The target is DNA recombination-mediator protein A from Actinomycetota, or possibly one domain of it. The binding site spans an exposed strand and the helices and loops around it.

Target sequence: MTVIAVTGHMDLTEESVTLVRDTLTALLADHADNGLTGVSCIAKGADAIFADAVLSAGGQLVVVVPSADYRQTKVKPDYAEEFDRLHRAATEVVVMPHAEANREAYEAANEELLRRADLLFAVWDGQPGNGRGGTADTVSGARAAGLPVTIVWPDGAARKSR

Starting nanobody (VHH): QVQLVESGGGVVQPGRSLRLSCAASGSFFEYLIMGWYRQAPGKQRELVASISSSGGSTNYADSVKGRFTISRDNSKNTMYLQMNSLKPEDTAVYYCYADPVIPSPSLRLPPGTYWGQGTQVTVSS

Predicted starting complex, target first:
Amino acid sequence: MTVIAVTGHMDLTEESVTLVRDTLTALLADHADNGLTGVSCIAKGADAIFADAVLSAGGQLVVVVPSADYRQTKVKPDYAEEFDRLHRAATEVVVMPHAEANREAYEAANEELLRRADLLFAVWDGQPGNGRGGTADTVSGARAAGLPVTIVWPDGAARKSR
Amino acid sequence: QVQLVESGGGVVQPGRSLRLSCAASGSFFEYLIMGWYRQAPGKQRELVASISSSGGSTNYADSVKGRFTISRDNSKNTMYLQMNSLKPEDTAVYYCYADPVIPSPSLRLPPGTYWGQGTQVTVSS
């Protein structure tokens, strides 16, 4: 049984989505025969791509929701159907004990990902945050906890420009 | 596996310079994000500087911006930290680190961060 958590960028280019999916799918296949559990907050982007790849590999999905109001306040209409599909597909849903999606709620969710995981996949261009935060901070937390990190940034991957 | 060997530490007076080097063994240096952490006695490790695998992007802690320059030479499998205008608060053990980056579905690199043994930098009168 291997528990893999994900962190990563939300603003991937369309070309990057395919590249990241193919790479994550290949990496996750290495773990499928020994029992695979993926842990994801299922945000748009890396989190969602990873969650789909875990399910496609025959793995179990654990969803971590940062706050009680997260679905209503942070999931935009154009992503809502995909969020709900992944949420329904999870074998476990953990709602962090925060009423509102704020910095503390996101930090609690990240800590829960790291606490459960044997390995962190980070879909990350390696750059420190530019006010969009979470990926670099989660990687830093994993390093501090001694959690192995696999950084995934396929050749040709990019973030959307402003 | 990646092995990292630091050099260049020492004892210097305030205002002087040191250049740290980190040589990496192995055949996949081009896939490593690299950088430096430091740890002063009684403090947690803090990021000092990092450099992307291509060398095109760098990052610095606010406390060292304008004084320190990180660079890499992929032909020598070596990363450098040029430390100018050193201050007593720069006193610490400096650790080279490297993170492998997976570039494609077919390449495997071991997970985890690789660390050097650390090199002492002491800035004192």
């Amino acid at each position: 049984m291997t528990v893999i958590a994900v962190t990563g960028h939300m603003d991937l280019t369309e070309e990057s989505v395919t590249l990241v999916r193919d790479t994550l799918t290949a990496l996750l296949a290495d773990h499928a025969d020994n029992g695979l559990t993926g842990v994801s907050c299922i945000a748009k982007g890396a989190d969602a791509i990873f969650a789909d790849a875990v399910l496609s590999a025959g793995g179990q999905l654990v969803v971590v929701v940062p706050s009680a109001d997260y679905r209503q306040t942070k999931v935009k209409p154009d992503y809502a159907e995909e969020f709900d599909r992944l949420h329904r597909a999870a074998t476990e849903v953990v709602v962090m004990p925060h009423a509102e999606a704020n910095r503390e709620a996101y930090e609690a969710a990240n800590e829960e990902l790291l606490r459960r995981a044997d390995l962190l996949f980070a879909v990350w261009d390696g750059q420190p945050g530019n006010g969009r935060g979470g990926t670099a901070d989660t990687v830093s937390g994993a390093r501090a906890a001694g959690l192995p990190v696999t950084i995934v940034w396929p050749d040709g991957a990019a973030r959307k420009s402003r | 596996q990646v092995q990292l060997v630091e050099s260049g530490g020492g004892v210097v007076q305030p205002g002087r310079s040191l250049r740290l080097s980190c040589a990496a063994s192995g055949s996949f240096f081009e896939y490593l994000i690299m950088g430096w952490y430091r740890q002063a006695p009684g403090k947690q490790r803090e990021l000092v500087a990092s450099i992307s695998s291509s060398g095109g992007s760098t990052n610095y802690a606010d406390s060292v911006k304008g004084r320190f320059t990180i660079s890499r030479d992929n032909s020598k499998n070596t990363m450098y930290l040029q430390m100018n205008s050193l201050k007593p608060e720069d006193t610490a053990v400096y650790y080279c680190y490297a993170d492998p980056v997976i570039p494609s579905p077919s390449l495997r690199l071991p997970p985890g961060t690789y660390w050097g043994q650390g090199t002492q930098v002491t800035v004192s009168s």

Numbering is sequential along each chain and follows no antibody scheme. At the start, the binder's CDR3 loop lies along target residues Val149 to Asp155, while binder Asp99 and Arg108 form salt bridges with target Arg143 and Asp30, respectively. Each round modifies the best design so far, called the parent sequence. All structures and binding changes here are computed, and none is confirmed by experiment.

## Round 1

What does G112D do in CDR3?

It is predicted to strengthen binding and is carried forward. Gly112 makes a backbone hydrogen bond with target Val149, whereas Asp112 only grazes target Pro148. Binder Pro111 takes over the bond and leaves target Leu119, while binder Leu47 and Ile102 gain packing against target Pro128 and Ile151, respectively. The benefit may come from this rearrangement more than from the new charge.

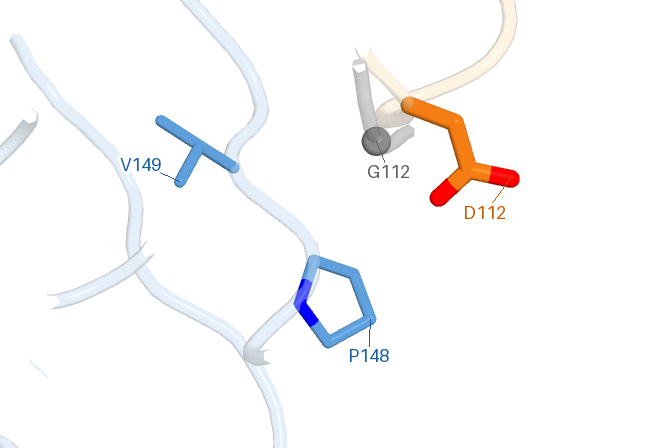
G112D near target Pro148 and Val149, with the old side chain gray, the new one orange and target residues blue. Only one of the repeated predictions is pictured each time, with dashes for its possible hydrogen bonds; some don't hold up in repeat predictions, and the text doesn't count them.

## Round 2

How does the CDR3 pair P100E/T113V fare?

The predicted effect is strongly negative. In the parent sequence, Pro100 brushes target Ile151 and Thr113 hydrogen-bonds to target Arg143; the variant cannot be placed reliably. Valine lacks threonine's hydroxyl, and glutamate adds charge while removing proline's rigidity, so either could be responsible.

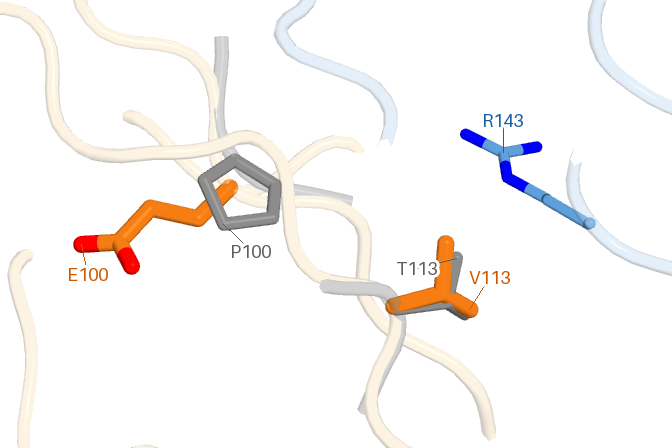
P100E/T113V laid onto the parent's pose, near target Arg143.

## Round 3

What follows from D99E/P111L/D112G?

The set is predicted to stabilize the complex and gives the new parent sequence. The longer Glu99 keeps aspartate's salt bridge to target Arg143 and lies against that residue and Val149. Position 111 trades target Pro148 and Val149 for hydrophobic contact with Leu27, and the restored Gly112 hydrogen-bonds through its backbone to target Thr150.

The whole binder also shifts. Its Ile33 meets target Ile151, and its Tyr37 and Tyr97 gain contacts with target Arg143, although its Leu47, Val101 and Ile102 lose some packing. No single substitution can take the credit.

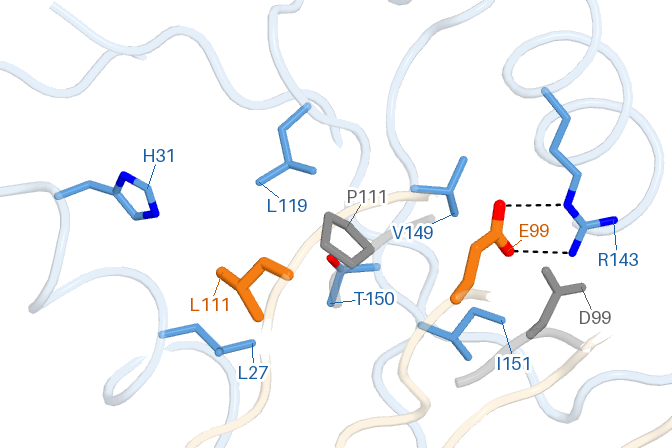
D99E/P111L among target residues including Leu27, Arg143 and Val149.

## Round 4

Where does I33E/S104G/L111G lead?

It is predicted to weaken binding greatly, leaving no dependable model of the complex. Beforehand, Ile33 in CDR1 rests on target Ile151, Leu111 rests on target Leu27, and Ser104 skims target Thr23 and Pro154. Plausible costs include a charge beside a hydrophobic surface and a CDR3 loosened by glycines.

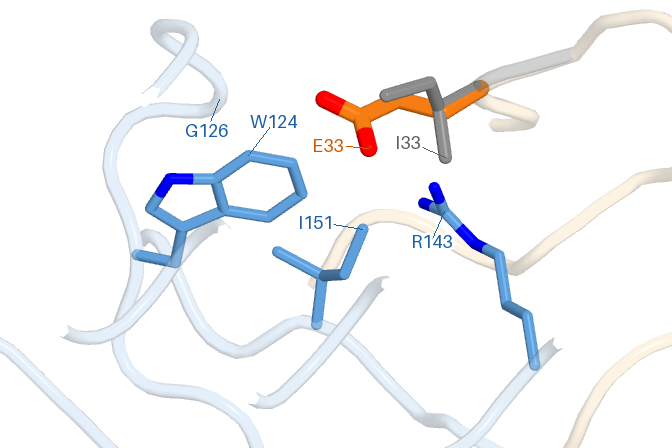
I33E overlaid on the parent's pose, near target Trp124, Arg143 and Ile151.

## Round 5

What happens with S104T/L111F in CDR3?

The pair is predicted to destabilize the complex severely, and the binder's position becomes uncertain. Phenylalanine may be too bulky where Leu111 meets target Leu27. Alternatively, branched threonine may distort the loop at Ser104, even though that serine has little contact with the target.

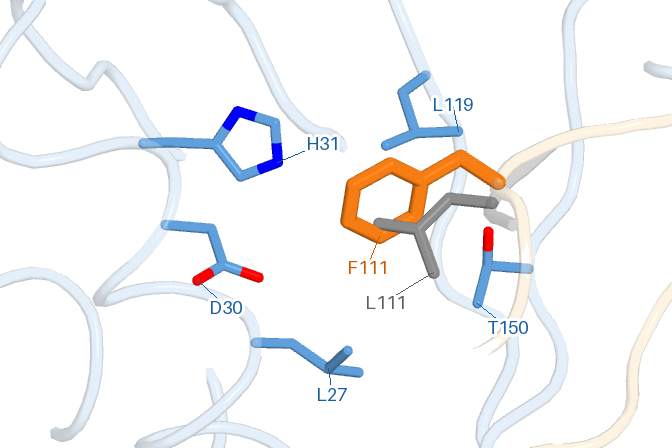
L111F beside target Leu27, His31, Leu119 and Thr150.

## Round 6

How does the complex respond to I33L/P100M?

The predicted effect is positive, and both substitutions join the parent sequence. Leu33 sits against target Ile151 as isoleucine did, and Met100 keeps proline's backbone hydrogen bond to the same residue. Elsewhere, binder Ser57 recovers a hydrogen bond to target Gln127 seen in the starting design, while binder Glu99 loses packing against target Arg143 but keeps the salt bridge. These small differences do not clearly explain the gain.

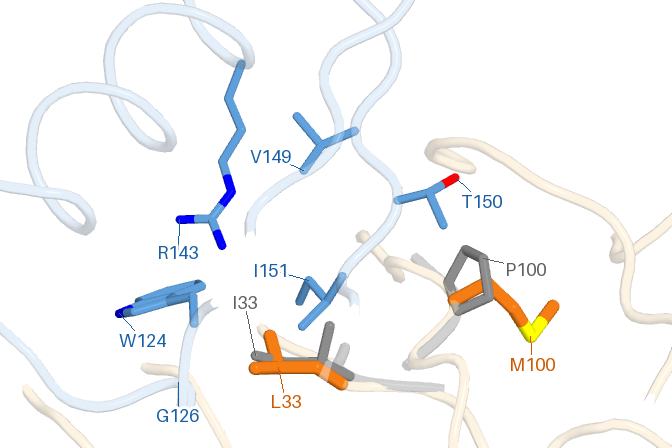
I33L/P100M near target Trp124, Arg143 and Ile151.

## Round 7

What is the effect of Y97D/I102A?

Binding is predicted to weaken sharply. Tyr97 offers target Arg143 both packing and a hydrogen bond; Asp97 offers a salt bridge instead, and binder Glu99 and Trp115 close in on that arginine. Ala102 keeps the backbone bond to target Ile151 but loses the one to Trp153, along with isoleucine's contacts with target Thr23, Leu27 and Thr150. Emptying that space is a likely cost, though the substitutions are not tested separately.

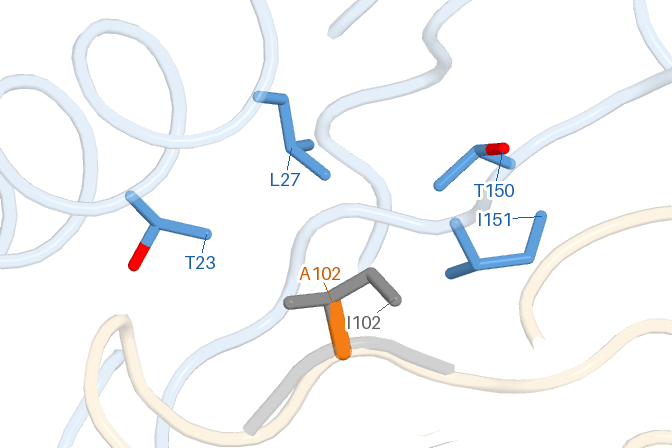
I102A among target Thr23, Leu27, Thr150 and Ile151.

## Round 8

What comes of introducing aromatic rings with S57F/E99Y?

A large negative effect is predicted, with no trustworthy placement of the binder. Phenylalanine cannot reproduce a hydroxyl's hydrogen bonding where Ser57, in CDR2, meets target Gln127. Tyrosine cannot replace Glu99's salt bridge to target Arg143 and may crowd target Val149 and Ile151. Either change could account for the result.

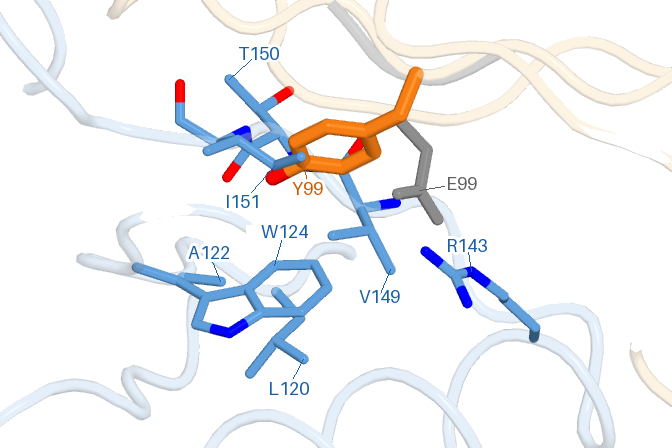
E99Y laid onto the parent's pose, near target Arg143, Val149 and Ile151.

## Round 9

Does S104R alter the prediction?

Predicted binding is essentially unchanged, so the parent sequence keeps serine. Ser104 only brushes target Thr23 and Pro154, whereas Arg104 reaches target Asp155 to form a salt bridge. The cost of desolvating and ordering a long, charged side chain may cancel the attraction.

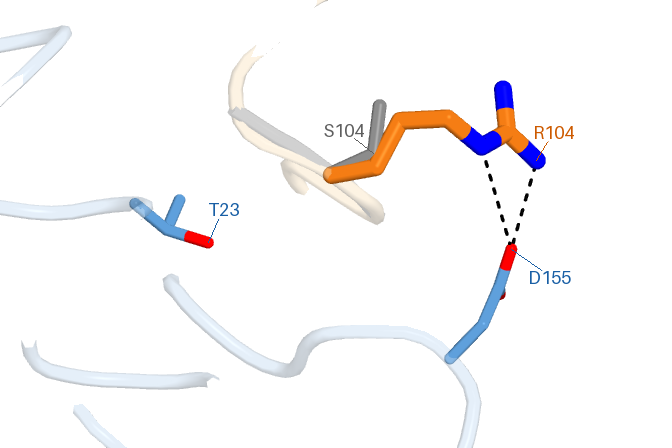
S104R with target Thr23 and Asp155.

## Round 10

What does L33M do in CDR1?

Its predicted effect is neutral, and leucine stays. Met33 preserves the contact with target Ile151 and also reaches target Trp124. The position seems to accept another hydrophobic side chain of similar size, with methionine's flexibility perhaps offsetting the added contact.

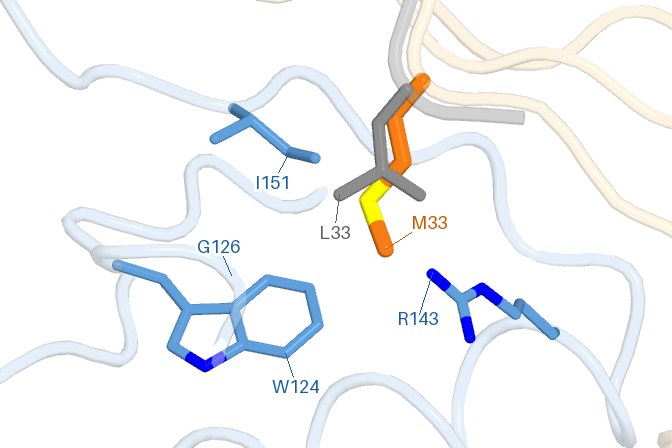
L33M beside target Trp124 and Ile151.

## Round 11

How does L33V/S104L/L111M compare with the parent sequence?

It is predicted to destabilize the complex greatly, and its contacts cannot be assigned. In the parent sequence, Leu33 meets target Ile151, Leu111 now lies against target Thr150, and Ser104 is peripheral. Valine's shorter reach, a greasy residue at 104 or methionine's different shape could each contribute.

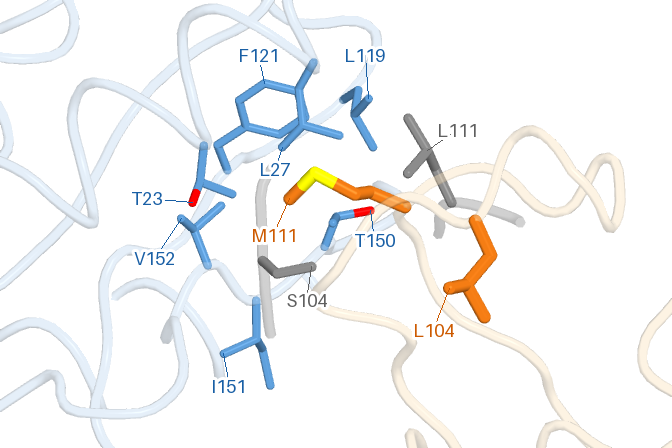
S104L/L111M overlaid on the parent's pose, near target Thr23, Leu27 and Thr150.

## Round 12

What results from V101Q/P105Q in CDR3?

These substitutions are predicted to weaken binding markedly, and no reliable arrangement emerges. Val101 ordinarily contacts target Ile151, and Pro105 rests against target Asp22 on a helix. Polar, flexible glutamine may be a poor replacement for valine's hydrophobic surface, for proline's restraint on the loop, or for both.

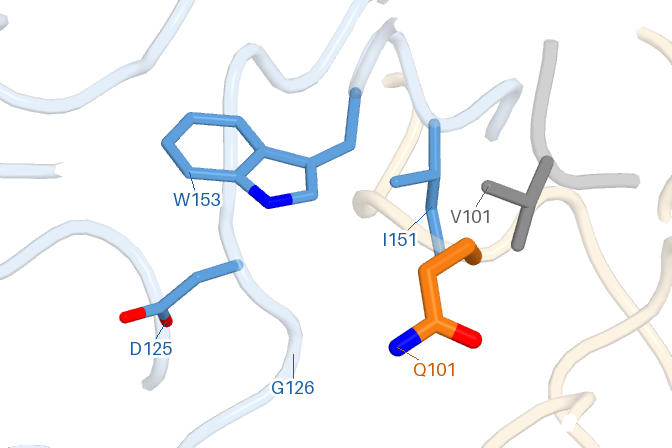
V101Q laid onto the parent's pose, near target Ile151 and Trp153.

## Round 13

What happens when L111P restores the starting residue?

The predicted effect is large and negative. Both leucine and proline contact target Thr150, so the contacts alone do not explain it. Proline may constrain the backbone in a way that no longer suits the loop. This isolated change supports leucine in the present parent sequence, although proline was tolerated in earlier ones.

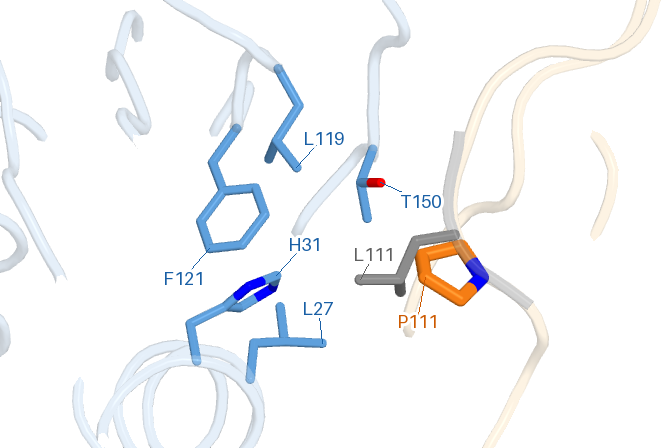
L111P near target Leu27, Leu119 and Thr150.

## Round 14

How does L33F/I102S/P103D turn out?

It is predicted to destabilize the complex heavily, leaving the binding mode unresolved. Serine is too small and polar to mimic Ile102 against target Thr23, Leu27 and Thr150. Replacing Pro103 may disturb its backbone bond with target Asp155 and bring like charges together, while Phe33 may crowd leucine's place on target Ile151. Their separate contributions are unknown.

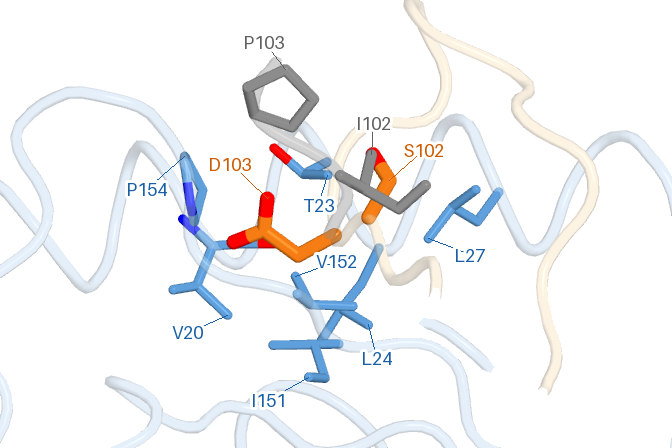
I102S/P103D overlaid on the parent's pose, near target Thr23, Leu27 and Pro154.

## Round 15

What does L33P bring about?

On its own, it is predicted to weaken binding drastically. Leu33 lies against target Ile151, but the proline variant has no credible docked position. Since isoleucine, leucine and methionine are all accommodated here, proline probably reaches too little of the target or disrupts the local backbone, having no amide hydrogen to donate.

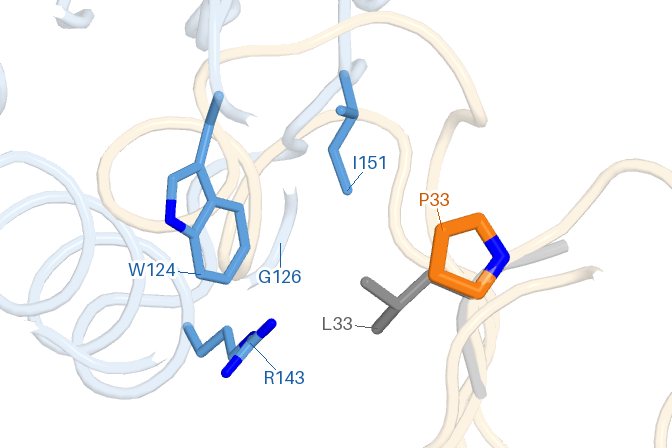
L33P laid onto the parent's pose, near target Trp124 and Ile151.

## Round 16

What is the outcome of E99V/T113S?

The predicted effect is strongly negative, and the variant's interface is uncertain. Glu99 pairs with target Arg143 while touching Val149 and Ile151, and Thr113 hydrogen-bonds to the backbone of target Val149. Serine retains a hydroxyl whereas valine has no charge, so the lost salt bridge is the likelier cause, though it is not isolated.

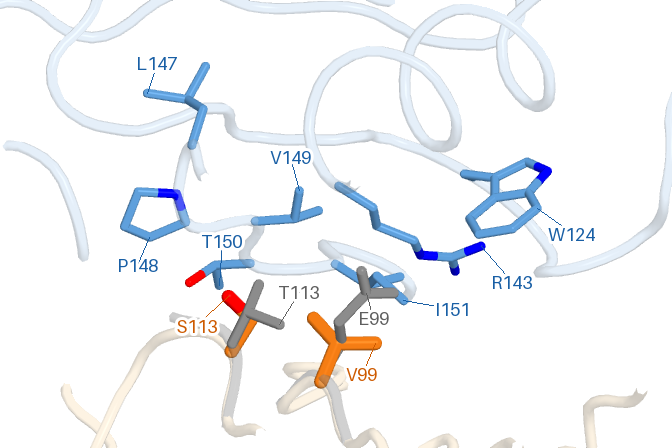
E99V/T113S overlaid on the parent's pose, near target Arg143, Val149 and Ile151.

## The resulting design

The best design is the one from round 6, which differs from the start by I33L/D99E/P100M/P111L and is predicted to bind far more strongly.

Final sequence: QVQLVESGGGVVQPGRSLRLSCAASGSFFEYLLMGWYRQAPGKQRELVASISSSGGSTNYADSVKGRFTISRDNSKNTMYLQMNSLKPEDTAVYYCYAEMVIPSPSLRLPLGTYWGQGTQVTVSS

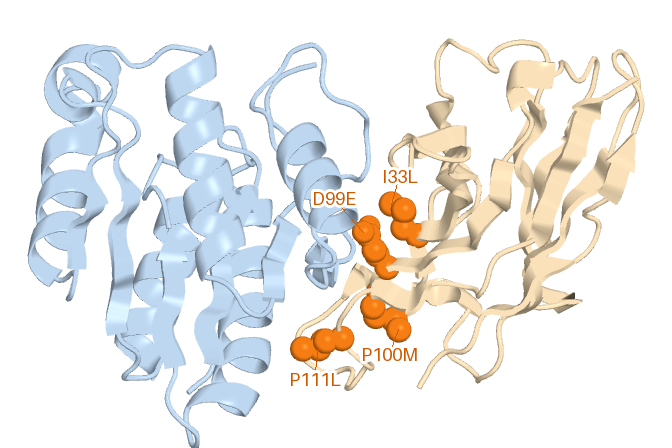
The final complex, with the target pale blue, the binder pale orange and side chains that differ from the start as orange spheres.

The predictions favor a CDR3 that hydrogen-bonds along the target's exposed strand and the following loop. The backbones of binder Met100, Ile102 and Pro103 engage target Ile151, Trp153 and Asp155, while binder Gly112 and Thr113 hold target Thr150 and Val149. Aliphatic side chains surround these bonds: isoleucine at binder position 102 against target Thr23, Leu27 and Thr150, leucine at 111 against target Thr150, and valine at 101 with leucine or methionine at 33 against target Ile151.

Around target Arg143, the favored design places glutamate at binder position 99, supported by tyrosines at 37 and 97. Binder Arg108 pairs with target Asp30, and the small, polar binder Ser57 meets target Gln127.

The clearest things to avoid in this design are prolines at binder positions 33 and 111. Combined substitutions also argue, less directly, against shrinking Ile102, removing the charge at 99 or making the hydrophobic contacts polar. An extra salt bridge from position 104 brings no predicted benefit, so the priority is to preserve the backbone pairing and the close-fitting side chains around it.